# Shaping a minibinder against a Cohnella M67 family metallopeptidase

The surface we are looking at belongs to an M67 family metallopeptidase from Cohnella, possibly just one domain of it. It combines a helix face rich in aromatic side chains with neighbouring loops and the start of the chain, and a helical minibinder of 63 residues covers it. Every structure here came from a model, and the effects on binding were predicted from those interfaces rather than measured.

Target sequence: MSNVMSVKLAQQMNNDLIAACRSRLPQEACGVIYGKKSESGETLIPDGFSLVRNVSSSANDSFAFDRNDWIAACYEAQKNQRHIVGVFHSHPAGTCAPSVRDEQALVPWESYWIVGFAGPHPNTAVFKHTGDEWIPLPLTCVP

Starting binder: MTKKKKEEKKKYVSFAEELKKDIKAIKEKLKKSGKNNKELKIELAQKLFQLSEVYKFIESEYQ

In silico complex, binder last:
Amino acid sequence: MSNVMSVKLAQQMNNDLIAACRSRLPQEACGVIYGKKSESGETLIPDGFSLVRNVSSSANDSFAFDRNDWIAACYEAQKNQRHIVGVFHSHPAGTCAPSVRDEQALVPWESYWIVGFAGPHPNTAVFKHTGDEWIPLPLTCVP
Amino acid sequence: MTKKKKEEKKKYVSFAEELKKDIKAIKEKLKKSGKNNKELKIELAQKLFQLSEVYKFIESEYQ
Repeated sequence: MSNVMSVKLAQQMNNDLIAACRSRLPQEACGVIYGKKSESGETLIPDGFSLVRNVSSSANDSFAFDRNDWIAACYEAQKNQRHIVGVFHSHPAGTCAPSVRDEQALVPWESYWIVGFAGPHPNTAVFKHTGDEWIPLPLTCVP
Repeated sequence: MTKKKKEEKKKYVSFAEELKKDIKAIKEKLKKSGKNNKELKIELAQKLFQLSEVYKFIESEYQ
């Protein structure tokens, strides 16, 4: 489990992330979040994202990263001295709460991002995982 | 294999070598700090996963 306790997210990045996820509807979008942590490691400061193609056989209610897109994102991050600090996916007809299917993470990430499209407005939530449970991370959108 | 594909393969082989160097460095830091450094353990797991995926990618795309 990471030491991250909160997320400081630029409003424009949140708008862009929601728009990118919307472009994949009705299928789940997924990808990686770039960013850094504060000196204490307790505040996550995201600075971008990349979509990764979803190759799940039931892409409207699950996701799996295309390996080509995933490795390209990893390579570009390393080359440009950026860090992948989380992964994201969307719930095309659901809230931003984690589902049972979301509990099958294979590799620990500092943060797990969910964009939910249920209800009148899309919503973004960020979590960390203890190995047993999801812990919501307070998300402060800044200008 | 085309000239373009050969250049792409070299790129990802080089990336795998960088990942191996990173993994070695993280393992050395863990020896010095003891096994209680959870941040380094997370980083190590991520790098090992990336390396495994890079090898699978090279095998599937350039072999």

Each trial changed the best design so far and was compared with it. Substituted residues are always the binder's, and the partners they touch are the target's.

## Lys11→Gln/Gln46→Glu/Phe57→Trp

On the binder's first helix, Lys11 rested against the target's Tyr75. On the second, Gln46 lay against Trp109 and hydrogen-bonded to Glu110 and the Pro108 backbone, while Phe57 covered Arg67, Asn68 and Ile71.

The variant was predicted to bind much more weakly, and no reliable placement emerged. Glutamate facing the target's Glu110 may have been repelled.

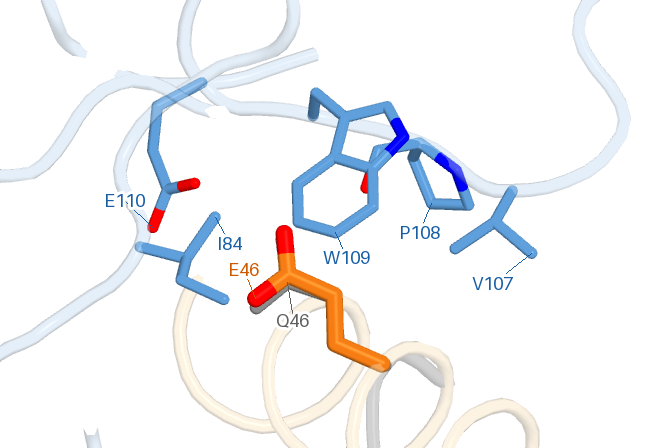
Gln46→Glu is overlaid on the earlier pose near the target's Pro108, Trp109 and Glu110, with the old side chain gray, the new one orange and target residues blue. Dashes in these pictures mark polar contacts in a single prediction; the text counts only contacts that most of the models share.

## Glu18→Met/Val54→Asp/Phe57→Leu

Glu18 only grazed the target's Gln78, while Val54 and Phe57 both leaned on Ile71.

The modelled interface deteriorated sharply, leaving the binder's position uncertain. A carboxylate against hydrophobic Ile71 was one plausible cost.

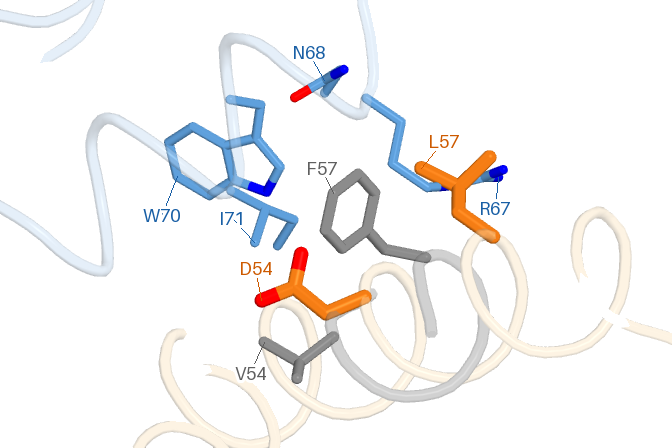
Phe57→Leu/Val54→Asp is overlaid on the earlier pose beside the target's Arg67, Asn68, Trp70 and Ile71.

## Glu18→Gln/Ala45→Asp/Val54→Thr

Alongside Glu18, at the edge of Gln78, this trial changed two nonpolar contacts: Ala45 with Pro108 and Val54 with Ile71.

These substitutions were predicted to impair binding severely, with no dependable pose. Polar groups may have shed water there without gaining hydrogen bonds in return.

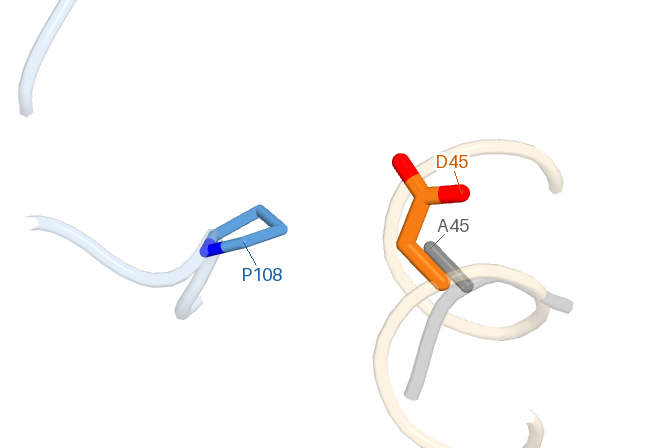
Ala45→Asp is shown beside the target's Pro108.

## Phe49→His/Glu53→Lys/Val54→Leu

Phe49 lay against Trp70 and Val107, and Val54 against Ile71. Glu53 touched Trp70 and Ile71 and formed a salt bridge with Arg67.

Much weaker binding was predicted. His49 and Leu54 kept their predecessors' partners, but Lys53 retained only Trp70. Reversing the charge near the target's Arg67 seemed the likeliest cause, and a new hydrogen bond to that arginine from the binder's Ser60 did not compensate.

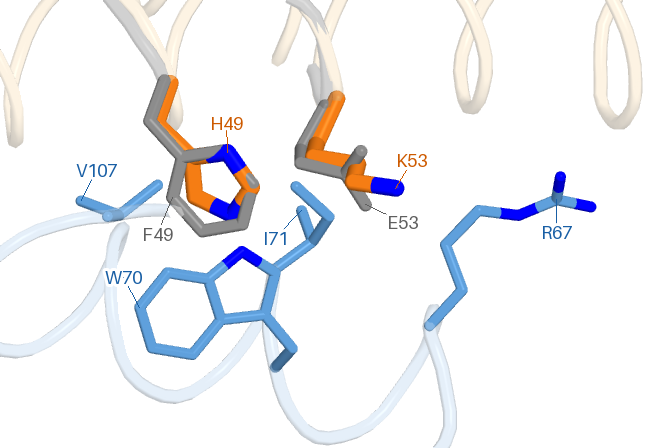
Glu53→Lys/Phe49→His is shown with the target's Arg67, Trp70, Ile71 and Val107.

## Glu39→Asp/Ile42→Ala/Lys47→Leu

Glu39 hydrogen-bonded to Asn3 and paired with Lys37, though it also sat near the like-charged Glu110. Ile42 covered Met1 and Ser2, and Lys47 hydrogen-bonded to Gln78.

The modelled interface deteriorated badly, and the pose became unreliable. Alanine offers little surface and a leucine side chain cannot hydrogen-bond, so either loss could have mattered.

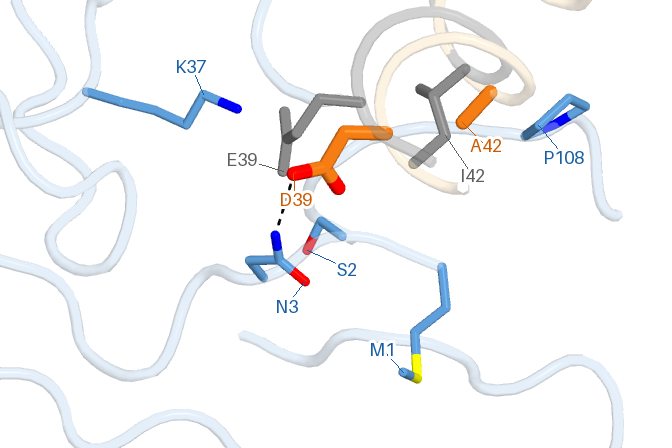
Glu39→Asp/Ile42→Ala is shown near the target's Met1, Ser2, Asn3 and Lys37.

## Phe15→Leu/Gln46→Tyr/Lys47→Met

Phe15 nestled against Cys74, Tyr75 and Gln78. Gln46 bonded to the Pro108 loop, and Lys47 to Gln78.

This combination was predicted to bind far more weakly and found no convincing placement. Disrupting the hydrogen bonds at binder positions 46 and 47 might explain it.

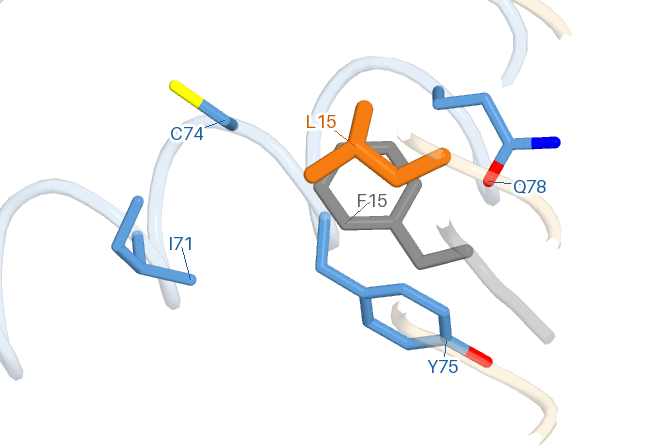
Phe15→Leu is shown against the target's Ile71, Cys74, Tyr75 and Gln78.

## Phe15→Tyr/Lys47→Glu/Phe57→Tyr

Both phenylalanines sat on the target's helix, Phe15 around Tyr75 and Phe57 around Ile71, while Lys47 reached Gln78.

Predicted binding was greatly impaired, with no trustworthy pose. Every replacement for Lys47 had now accompanied a large loss, hinting that its hydrogen-bond donor mattered, although it was never changed alone.

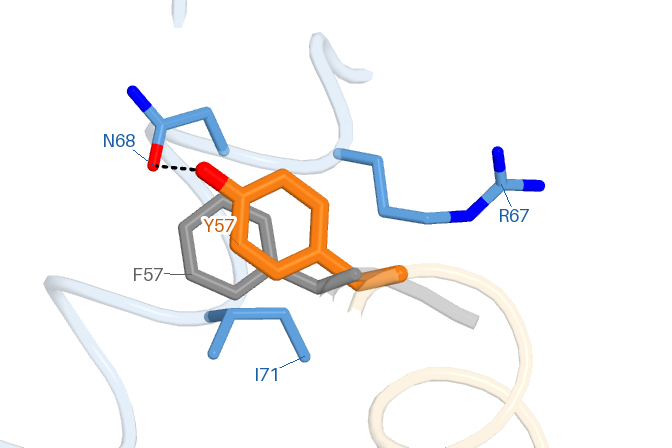
Phe57→Tyr is shown beside the target's Arg67, Asn68 and Ile71.

## Leu19→Phe/Glu39→Ala/Phe57→Arg

Leu19 brushed Gln78, Glu39 held Asn3 and Lys37, and Phe57 lay across Arg67, Asn68 and Ile71.

The variant was predicted to bind more weakly, and in a different pose. Arg57 now touched the target's Pro26 and hydrogen-bonded to its backbone, Phe19 skimmed Arg22 and Leu25, and Ala39 had no lasting partner. Arginine may have been unwelcome beside the target's Arg67.

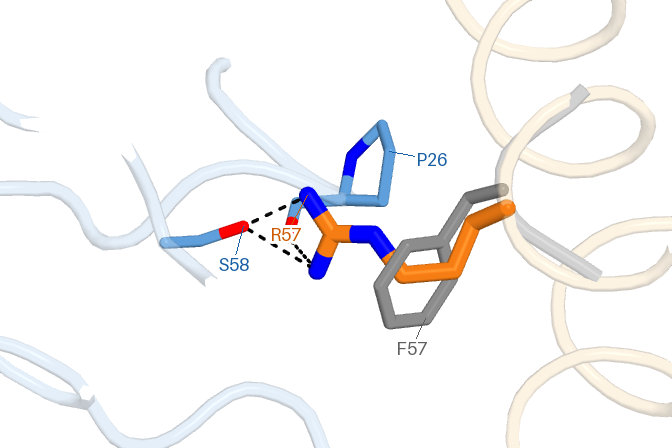
Phe57→Arg is shown near the target's Pro26 and Ser58, with the old binder overlaid on the new pose.

## Phe15→Tyr/Glu18→Gly/Glu39→Asp

Phe15 contacted Cys74, Tyr75 and Gln78, Glu18 skirted Gln78, and Glu39 engaged Lys37 and both the side chain and backbone of Asn3.

The modelled interface deteriorated. Tyr15 kept the same partners, and Asp39 kept the salt bridge but lost the backbone bond. The binder's Glu53 also left Ile71. Gly18 made no stable contact and may have loosened its helix.

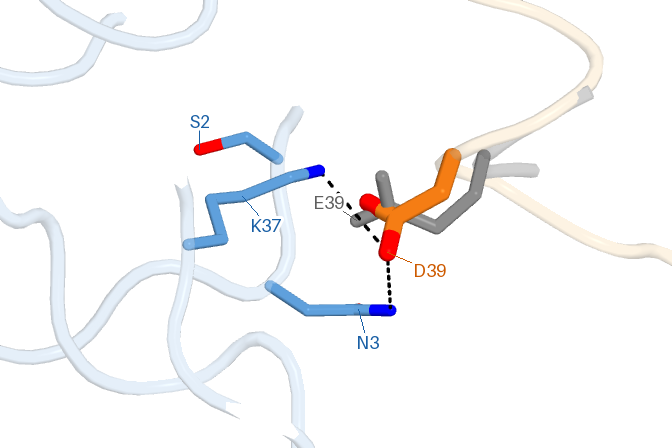
Glu39→Asp is shown with the target's Ser2, Asn3 and Lys37.

## Phe15→Leu/Glu39→Asn/Glu43→Asp

Phe15 occupied the patch around Tyr75, Glu39 linked Asn3 and Lys37, and Glu43 had no consistent partner.

This design was predicted to bind more tightly and became the best design so far. Leu15 preserved the patch contacts, Asn39 hydrogen-bonded to the Ser40 backbone, and Asp43 took over the salt bridge with Lys37, albeit near Glu110. The binder's Glu53 gained a hydrogen bond to Trp70, while Gln46 lost its bond to Glu110 and contact with Ile71 thinned. Relocating the acid may have helped, but no variant isolated that effect.

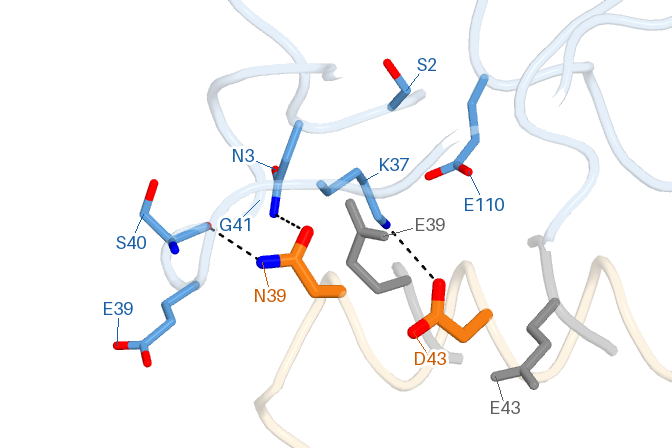
Glu39→Asn/Glu43→Asp is shown among the target's Asn3, Lys37, Ser40 and Glu110.

## Asn39→Asp/Glu53→Leu/Val54→Ala

With those three substitutions carried forward, Asn39 bonded to the Ser40 backbone, Glu53 bonded to Trp70, and Val54 scarcely reached Ile71.

The modelled interface deteriorated steeply, with no credible pose. Leucine could not accept the tryptophan's hydrogen bond, and Asp39 may have crowded negative charge beside the binder's Asp43.

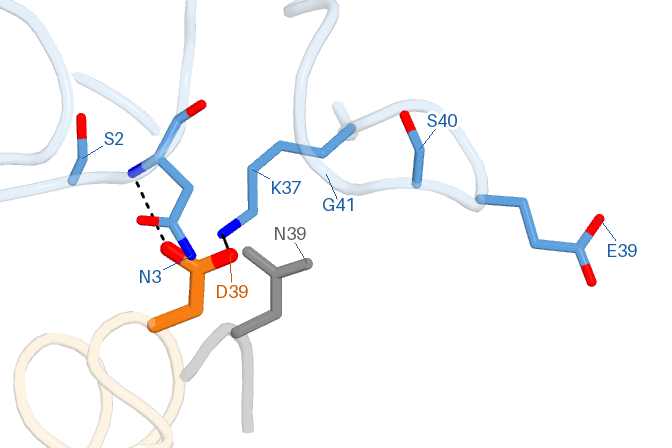
Asn39→Asp is shown near the target's Asn3, Lys37, Ser40 and Gly41.

## Lys38→Ala/Phe49→Tyr/Glu53→Ala

Lys38 hydrogen-bonded to Asn3, and Glu53 to Trp70. Phe49 lay against Trp70, Val107 and Trp109.

The changes were predicted to impair binding. Tyr49 kept those neighbours, but both alanines made only glancing contact. Their lost hydrogen bonds probably outweighed new ones from the binder's Asn39 to the Asn3 and Gly41 backbones.

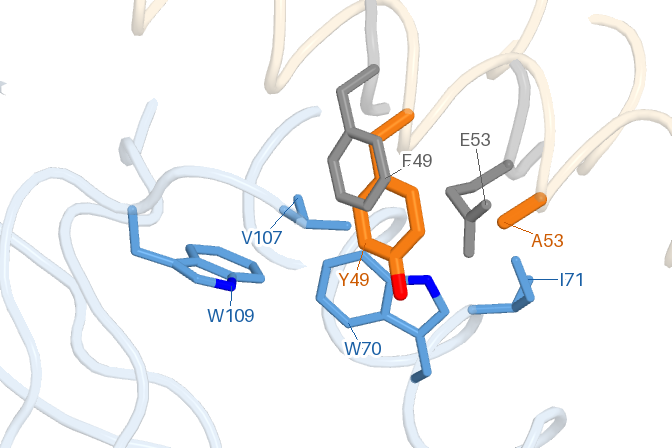
Phe49→Tyr/Glu53→Ala is shown with the target's Trp70, Ile71, Val107 and Trp109.

## Asp22→Asn/Asn39→Tyr/Phe57→Val

Asp22 bonded to Gln78 and Asn39 to the Ser40 backbone, while Phe57 spanned Arg67, Asn68 and Ile71.

Predicted binding was essentially unchanged, and the substitutions were not kept. Asn22 let go of Gln78, Tyr39 settled against Ser2 and Asn3, and Val57 still reached Arg67 and Ile71. New packing against Pro108 and Trp70 may have offset the losses, which included the salt bridge from the binder's Asp43.

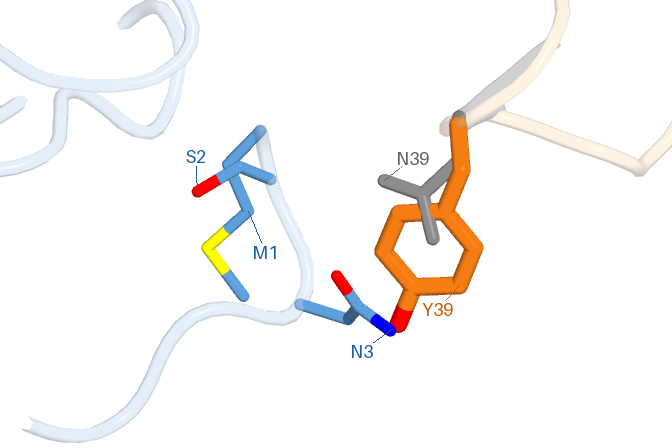
Asn39→Tyr is shown by the target's Met1, Ser2 and Asn3, with the old binder overlaid on the new pose.

## Leu15→Asn/Glu18→Gln/Ile42→Leu

Leu15 covered Cys74, Tyr75 and Gln78, Glu18 rested on Gln78, and Ile42 touched Ser2 and Glu110.

The variant was predicted to bind much more weakly, without a well-defined pose. Small, polar asparagine was probably a poor match for the patch around Tyr75.

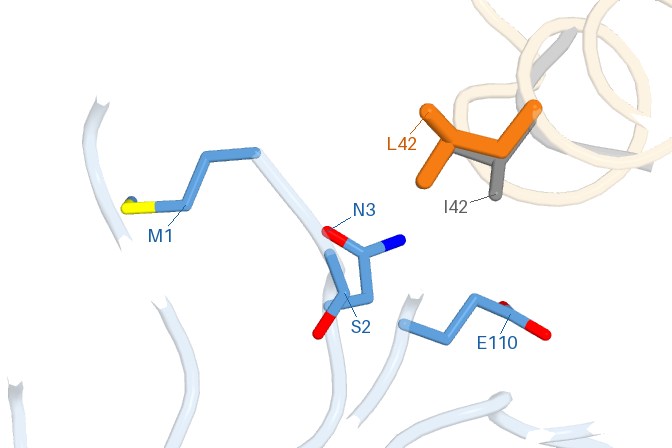
Ile42→Leu is overlaid on the earlier pose beside the target's Met1, Ser2, Asn3 and Glu110.

## Ile42→Thr/Gln46→Ala/Phe57→Thr

Ile42 met Ser2 and Glu110, Gln46 held Trp109 and the Pro108 backbone, and Phe57 covered the area around Ile71.

A large impairment of binding was predicted, and placement was again doubtful. Every side chain shrank, which may have removed too much contact at once.

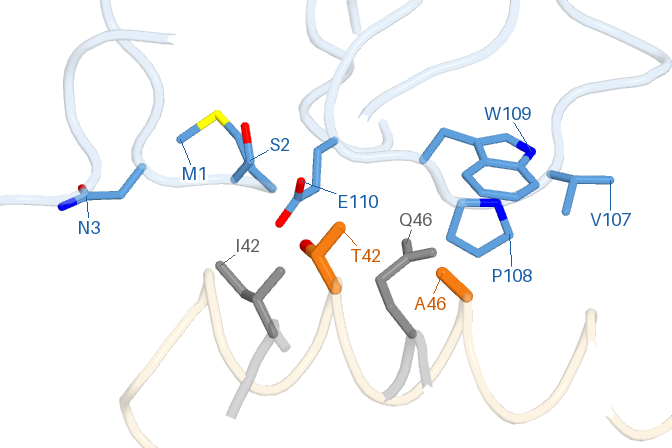
Ile42→Thr/Gln46→Ala is shown near the target's Ser2, Pro108, Trp109 and Glu110.

## Phe49→Met/Gln50→Phe/Val54→Ile

Phe49 touched Trp70, Val107 and Trp109, Gln50 sat against Cys74, and Val54 grazed Ile71.

The modelled interface deteriorated substantially. Yet Met49 kept its partners, Phe50 added Trp70 and Ile84, and Ile54 engaged Ile71. The binder's Leu15 did lose Cys74, and Asp43 its salt bridge, so extra bulk may have shifted the helices. The contacts did not fully explain the decline.

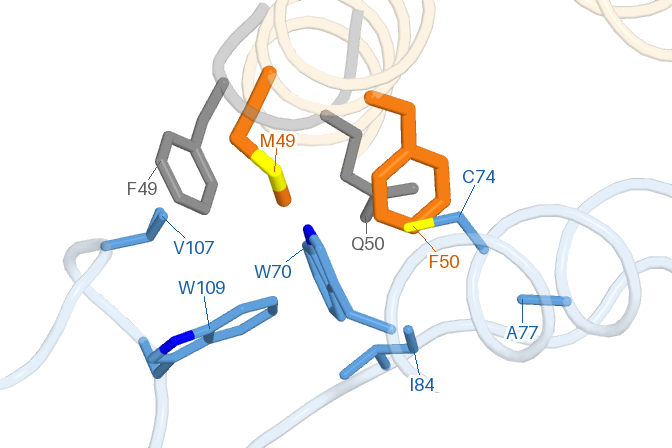
Phe49→Met/Gln50→Phe is shown among the target's Trp70, Cys74, Ile84, Val107 and Trp109.

## Glu18→Ser/Phe49→His/Glu53→Asp

Glu18 leaned on Gln78, Phe49 contacted Trp70, Val107 and Trp109, and Glu53 hydrogen-bonded to Trp70.

This variant was predicted to bind far more tightly and became the best design so far. Ser18 hydrogen-bonded to Gln78, Asp53 kept the Trp70 bond, and His49 retained only Val107. The binder's Asn39 gained bonds to the Asn3 and Gly41 backbones, while Gln46 lost its bond to Pro108. Shorter polar side chains may have seated the helices better. His49 had also appeared in a much poorer variant, alongside Lys53, so its own contribution remained uncertain.

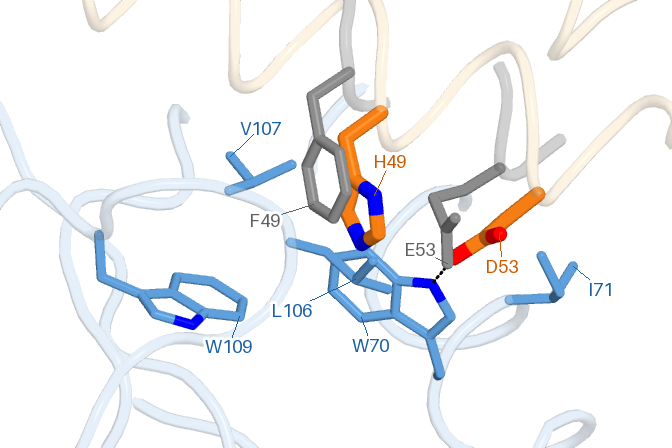
Phe49→His/Glu53→Asp is shown with the target's Trp70, Ile71, Val107 and Trp109.

## What this target wants from a binder

The overall best design carried Phe15→Leu/Glu18→Ser/Glu39→Asn/Glu43→Asp/Phe49→His/Glu53→Asp. It had a confidently modelled interface and was predicted to bind much more tightly than the starting binder.

Final binder: MTKKKKEEKKKYVSLAESLKKDIKAIKEKLKKSGKNNKNLKIDLAQKLHQLSDVYKFIESEYQ

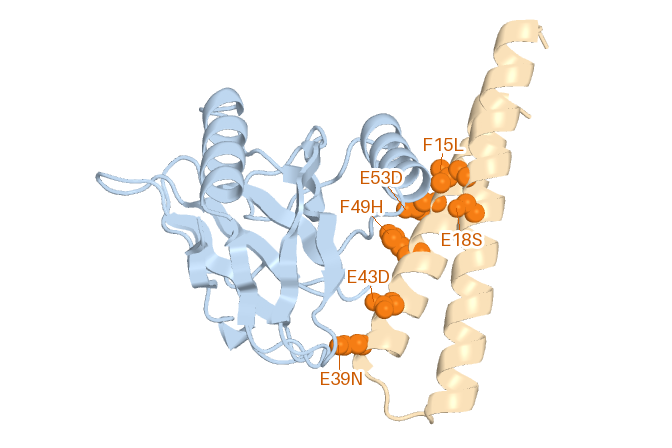
The final complex shows the target in pale blue and the binder in pale orange, with side chains that differ from the start as orange spheres.

Because substitutions always came in groups, the preferences were inferences. Along the target's helix, the predictions favored hydrophobic cover: binder Leu15 against Cys74 and Tyr75, with Tyr12 and Phe57 against Ile71, although valine at 57 appeared tolerable. They favored hydrogen-bonding partners for the target's Gln78 at binder positions 18, 22 and 47, and an acidic acceptor at 53 for Trp70.

Toward the loops, they favored neutral Asn39 for backbone hydrogen bonds and Asp43 opposite the target's Lys37. They also favored retaining Ile42 against the start of the target chain and Gln46 against Trp109, and they accommodated His49 beside Val107.

The predictions argued against positive charge near the target's Arg67, acids at binder positions 45, 46, 47 or 54, a small polar residue at 15, and added hydrophobic bulk around 50 and 54.